A tryptophan sits in a loop at this site on the target, a DUF4440 domain-containing protein from Acidimicrobiales, near a short helix and strands bearing leucine, valine and tyrosine. All structures and binding effects below were predicted by computation, and none was measured in a lab.

Target: MTSNGRASGIRRGYRRAVWCRMGSMDELKDALLALETAGWDALKEGTGRRFYAQVLTDDAVMLLPQVGLLTHDKALDGMDGQPWSWFQIRNPQALALGDDAAVLTYRVQARRDFQPEYQALIASTYVRRDGEWRLALHQQTPM

Starting 78-residue minibinder: MVLEKIKRLIKRFEKVLEELEEKGDKEAYAEFEKVYKQVAHLLPFSSFIPDEKELMKKFENFDKAFEDLKKKFGVKNS

Structure prediction before any mutation:
């Protein structure tokens, strides 16, 4: 009857209800950050085309520095470039747009070998389709 | 081939920026750095521009901008 008197029942019931409602944004952020990080990892490993072919929506758009707007196929075709050597994601935040849409925002630092360091503010808009988060819009604002 | 031209242009910008910093020419440094950042952003995203004519034109515009800045601030060729 203490803080876990009915430890599994009461604590689980109350904590689950409060935790699910209070922690749903943290779970959302963690899920989207995991997908975003996996994408950067794929760009480090030279497997970006394969990864984004699975994650992009068919109507996805990317807005990239110096390039402008890329449609789905054009974005995939560009993924075969020189891999990133390292990256760091900072200050990730999730912004819910509804039950099936959200934006992940963050700052990235990244570098390719023998190139200047790149920094940008990123917005990645994910939509849930067939129970899976898919990337619909990706925008980079270079710093 | 165009990619190597871009890489050389980036190096030329960096050399000029280093010289301007040593001289303490803050105005010239700011002007060169503004264009340098745009060229530097082109390199990591060049694979998204499959049309070599388009990529070459972007290079030529930056190369012209570099030469124009050198004339504006009296920077000698390197």
């Amino acid at each position: 009857m203490t803080s876990n008197g009915r430890a599994s029942g009461i604590r689980r019931g109350y904590r689950r209800a409060v935790w699910c409602r209070m922690g749903s944004m943290d779970e959302l952020k963690d899920a989207l950050l995991a997908l975003e990080t996996a994408g950067w990892d794929a760009l480090k490993e030279g497997t970006g085309r394969r990864f984004y072919a699975q994650v992009l929506t068919d109507d996805a758009v990317m807005l990239l520095p110096q390039v402008g707007l890329l449609t789905h196929d054009k974005a995939l075709d560009g993924m075969d470039g020189q891999p990133w050597s390292w990256f760091q994601i900072r200050n990730p935040q999730a912004l819910a747009l509804g039950d099936d849409a959200a934006v992940l925002t963050y700052r990235v630092q990244a570098r390719r070998d023998f190139q200047p360091e790149y920094q940008a503010l990123i917005a990645s808009t994910y939509v849930r389709r067939d129970g899976e988060w898919r990337l619909a819009l990706h925008q980079q604002t270079p710093m | 081939m165009v990619l190597e031209k871009i890489k050389r242009l980036i190096k030329r910008f960096e050399k000029v920026l280093e010289e301007l910093e040593e001289k303490g020419d803050k105005e010239a440094y700011a002007e060169f750095e503004k264009v340098y950042k745009q060229v530097a952003h082109l390199l990591p995203f060049s694979s998204f521009i499959p049309d070599e004519k388009e990529l070459m034109k972007k290079f030529e515009n930056f190369d012209k901008a570099f030469e124009d800045l050198k004339k504006k601030f009296g920077v000698k060729n390197s």

The binder met the site mainly through its second helix. Every replacement was in the binder, and each mutant was compared with the parent sequence, meaning the best design up to that point.

L42F+F62Y changed two residues at the target's Q66: L42 rested against it, and F62, on the third helix, grazed it. The mutant ranked better and became the parent sequence. F42 reached both Q66 and V67, and Y62 hydrogen-bonded to Q66, as phenylalanine's side chain cannot. Either could account for the gain.

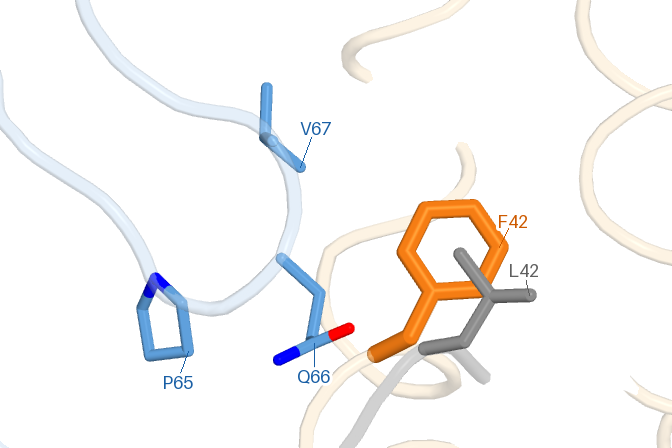
L42F beside target P65, Q66 and V67, with the old side chain gray, the new one orange and target residues blue. In every panel, a dashed line is a polar contact in that particular model; the description keeps to bonds found in a majority of the models.

A40L+S47L altered the second helix, where A40 brushed target P116 and S47 hydrogen-bonded to the backbone of target G78. The calculation strongly disfavored it. No reliable binding mode emerged, perhaps because leucine lacks serine's hydroxyl and needs more room at both positions.

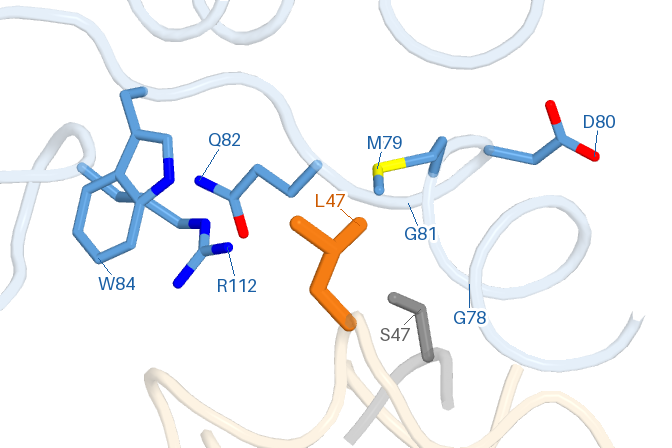
S47L near target G78, G81, Q82 and W84.

In L43F+F48Y, the old L43 lay against target Q115, and F48 sat among target L64, V67, L70, A75 and G78. This pair ranked far worse. Both new rings kept those partners, although binder Q38 lost Q66 and F42 lost V67. A hydroxyl may be costly in such a nonpolar pocket, but L43F could share the blame.

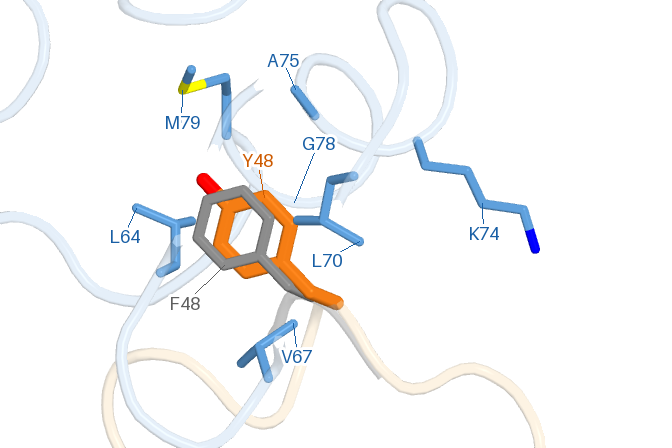
F48Y among target L64, V67, L70, A75 and G78.

F45I+F48N replaced that same F48 along with F45, which touched target L64, P65, W84, Y118 and Q140. It underperformed badly in silico. The binder could not be placed with confidence, plausibly because two broad hydrophobic rings had given way to smaller side chains, one of them polar.

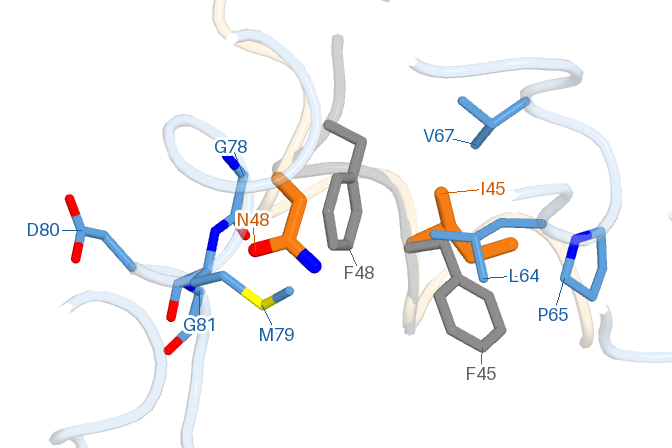
F48N and F45I laid onto the earlier design's pose, near target L64, P65, V67 and G78.

E14F+S47T+Y62I involved the first helix's E14, just touching target P116, and the hydrogen bonds from S47 to G78 and Y62 to Q66. By the score it was far inferior. T47 kept its bond and added target G81, but neither F14 nor I62 held a stable contact. Binder Q38 and F42 also lost Q66 and V67, respectively, so a loosened grip on that region may have been responsible.

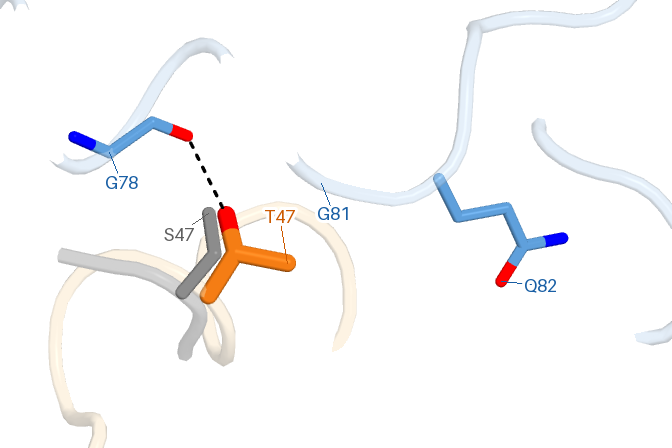
S47T beside target G78, G81 and Q82.

F45W+K58L swapped the ring lying between target L64 and Y118, plus a third-helix lysine that hydrogen-bonded to the Q66 backbone. The result ranked far worse and gave no trustworthy complex. Tryptophan's bulk or the loss of lysine's hydrogen bond could have been the cause.

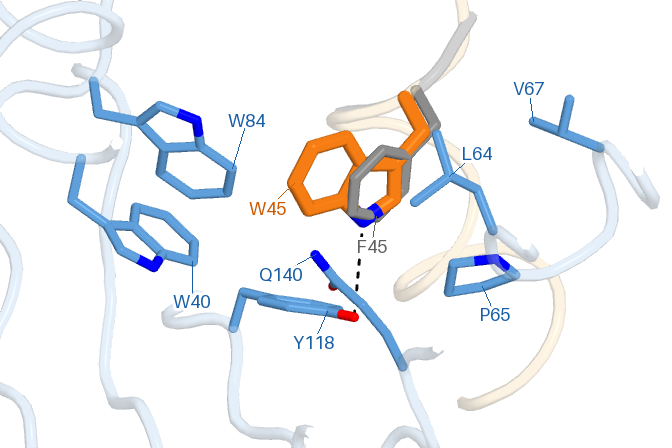
F45W among target W40, L64, P65, W84, Y118 and Q140.

H41L+L43M+F48S changed H41, which leaned on target Y118 and P142, L43 at Q115, and F48 in its pocket. It was heavily disfavored by the calculation, and its docking was uncertain. Serine would leave the pocket largely empty, although the other replacements may have contributed.

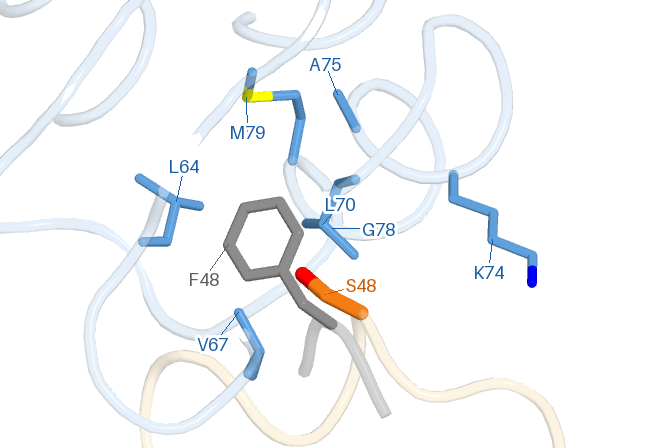
F48S with target L64, V67, L70, A75 and G78.

F42L+F48H restored leucine where F42 touched target Q66 and V67, and put histidine in place of the pocket phenylalanine. This mutant greatly underperformed the parent sequence in silico. No dependable pose was found. Histidine is aromatic but smaller and more polar, so it probably suited the pocket poorly.

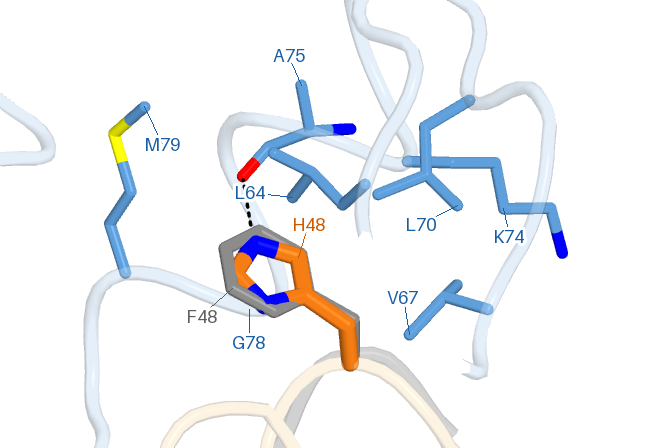
F48H with target L64, V67, L70, A75 and G78.

P44H+P50K removed two prolines. P44 touched target W84 and made a backbone hydrogen bond to R112, while P50, in the following loop, had no lasting contact. The mutant was superior by the score and became the parent sequence. H44 kept the old contacts, reached Y118, and added hydrogen bonds to R112, Q115 and the P116 backbone. K50 bonded to the backbone of target D77 and formed a salt bridge with D80. Charge pairing, or relieving the helix of a proline, may have helped.

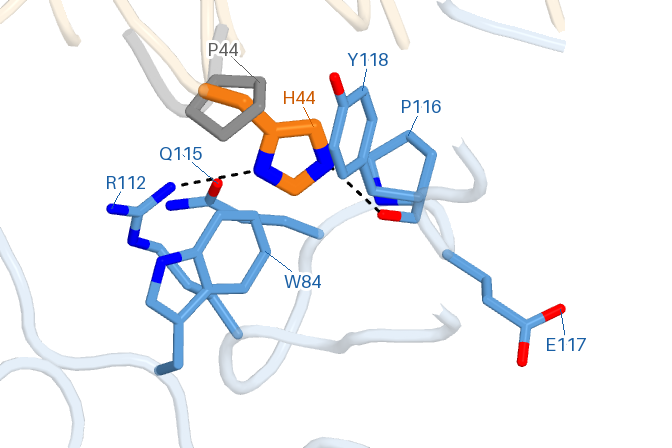
P44H among target W84, R112, Q115, P116 and Y118.

By then binder K37 hydrogen-bonded to the backbone of target M143. K37P+F48L replaced it and the pocket ring, and ranked far worse. P37 made no consistent contact, and L48 touched V67, L70 and G78 but missed L64 and A75. Leucine seemed to fill the pocket incompletely, and proline may have disturbed the helix.

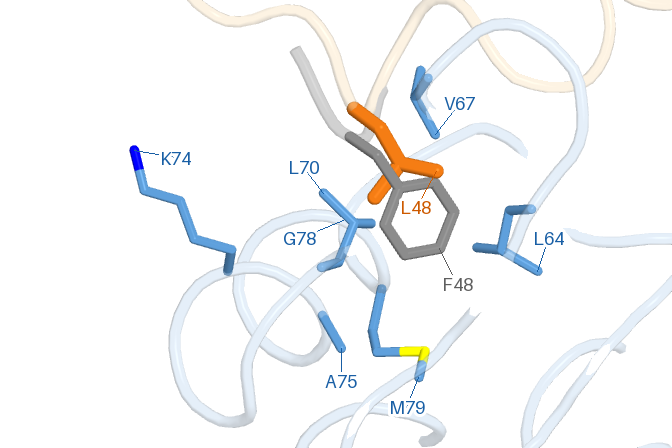
F48L with target L64, V67, L70, A75 and G78.

L43Y+S47D+K50S changed the residues contacting target Q115, G78 and the D77/D80 pair, respectively. It ranked about level, and the parent sequence stayed. Y43 hydrogen-bonded to target Q82 and touched R112 and F114, D47 bonded to the Q82 backbone, and S50 merely skimmed K74. The new contacts may have offset the lost ones.

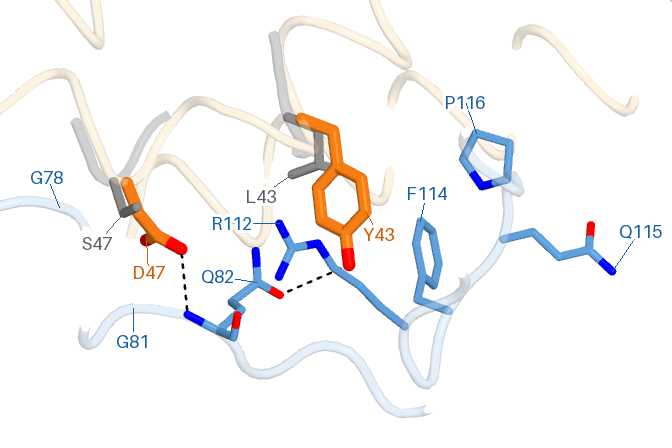
L43Y and S47D near target G81, Q82, R112, F114 and Q115.

E21R+H44A+E54V replaced two glutamates with no regular target contact, along with H44 and its network around target W84, R112 and Q115. It outperformed the parent sequence in silico and took its place. A44 kept only the backbone bond to R112, R21 and V54 stayed off the interface, and binder K58 gained a hydrogen bond to Q66. The contacts do not readily explain the gain. Alanine's helix preference or the more positive charge might, and histidine's extra bonds appeared dispensable.

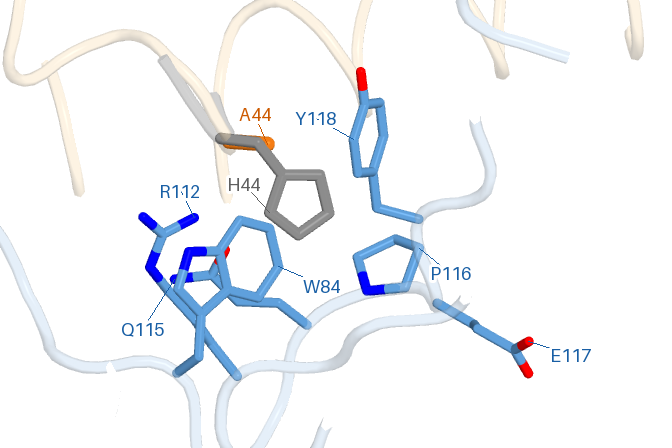
H44A near target W84, R112, Q115, P116 and Y118.

E14M+F48D altered the glancing contact with target P116 and the pocket ring, which now also touched M79. The mutant was far inferior by the score, with no convincing bound pose. Burying a carboxylate among nonpolar side chains was the likely problem.

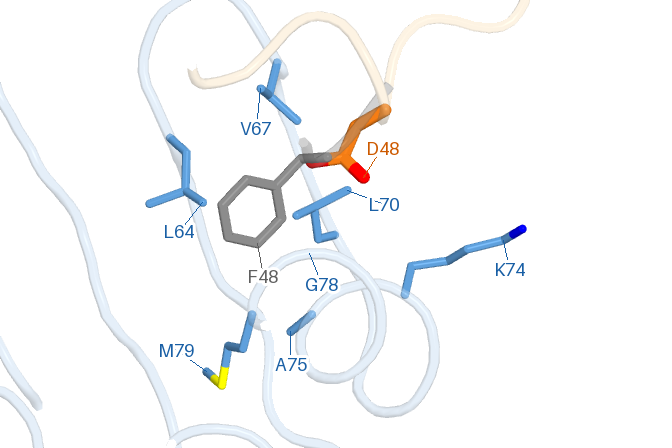
F48D with target L64, V67, L70, A75 and M79.

In K7V+L43F+F45W, the old K7 grazed target Q82 and Q115, L43 met Q115, and F45 met L64, P65, Y118 and Q140. This combination ranked worse. V7 lost contact and F43 kept Q115, while W45 added target W40, W84 and a hydrogen bond to Y118. Tryptophan could therefore fit, but binder F48 lost V67, hinting that the larger ring shifted its neighbor. No single replacement could be blamed.

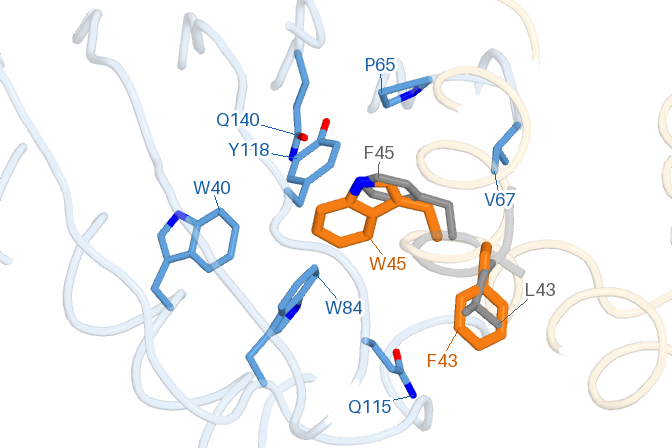
F45W and L43F near target W40, P65, W84, Q115 and Y118.

F48L+K58L put leucines in place of the pocket ring and the lysine bonded to target Q66. The calculation disfavored it by a wide margin and settled on no credible pose. A partly filled pocket and a missing hydrogen bond were both plausible causes.

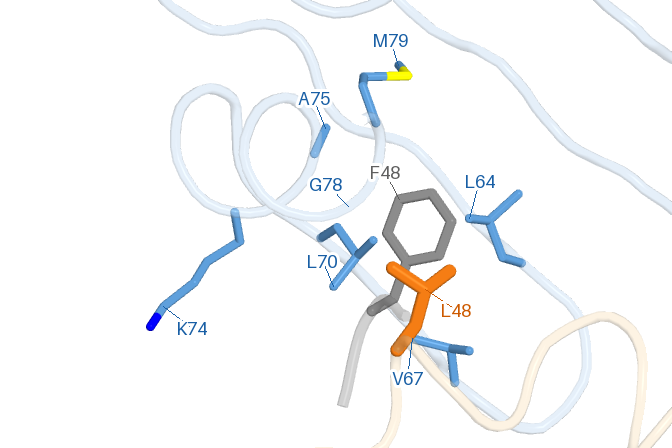
F48L with target L64, V67, L70, A75 and M79.

E14W+F48N changed the glutamate at the edge of target P116 and, again, the pocket phenylalanine. It ranked far worse, and the binder's placement was unreliable. A small polar amide was probably a poor substitute for the ring, though W14 was not tested separately.

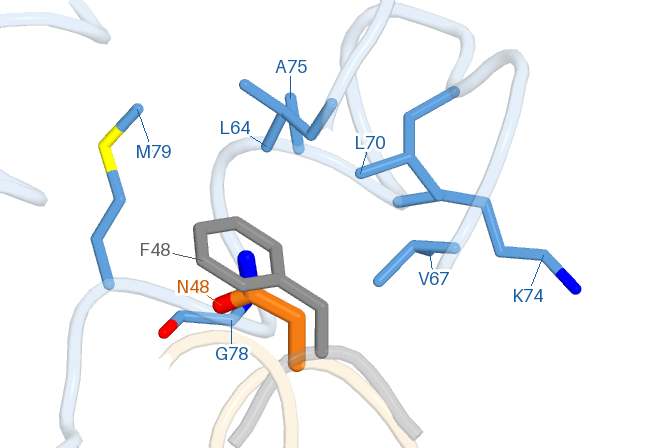
F48N laid onto the earlier design's pose, near target L64, V67, L70 and M79.

The best design overall came from the E21R+H44A+E54V mutant and carried E21R+L42F+P44A+P50K+E54V+F62Y relative to the start. It ranked far better than the starting design, and its interface was predicted with confidence.

Final sequence: MVLEKIKRLIKRFEKVLEELREKGDKEAYAEFEKVYKQVAHFLAFSSFIKDEKVLMKKFENYDKAFEDLKKKFGVKNS

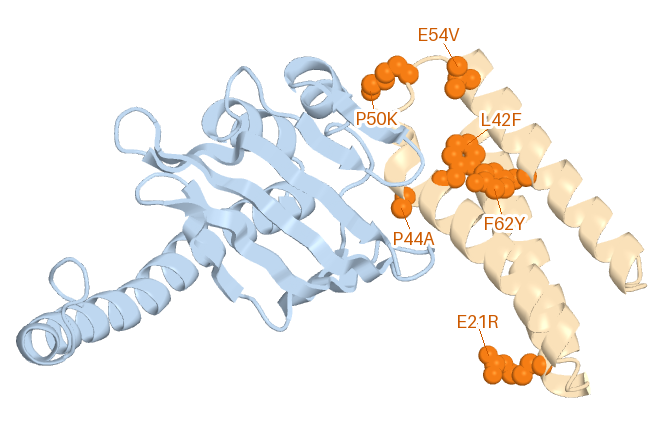
The final complex, with the target pale blue, the binder pale orange and side chains that differ from the start as orange spheres.

The predictions favored, above all, phenylalanine at binder position 48, filling the target pocket of L64, V67, L70, A75, G78 and M79. Every mutant that changed it ranked far worse, though always alongside other replacements. They also favored phenylalanine at 45, against target L64, P65, Y118 and Q140, with binder H41 nearby on Y118 and P142.

Around target Q66, the preferred set was the binder's F42 for packing and K58 and Y62 for hydrogen bonds. Position 44 needed no more than alanine and its backbone bond to target R112. Serine at 47 and lysine at 50 engaged the backbone of target G78 and D77, although another polar arrangement, combined with Y43, did about as well.

The changes to avoid, as far as these combined replacements could show, were polar, charged or smaller side chains at 48, resizing the ring at 45, leucines at 40 and 47 together, proline at 37, and aliphatic residues in place of the hydrogen-bond donors at 58 and 62.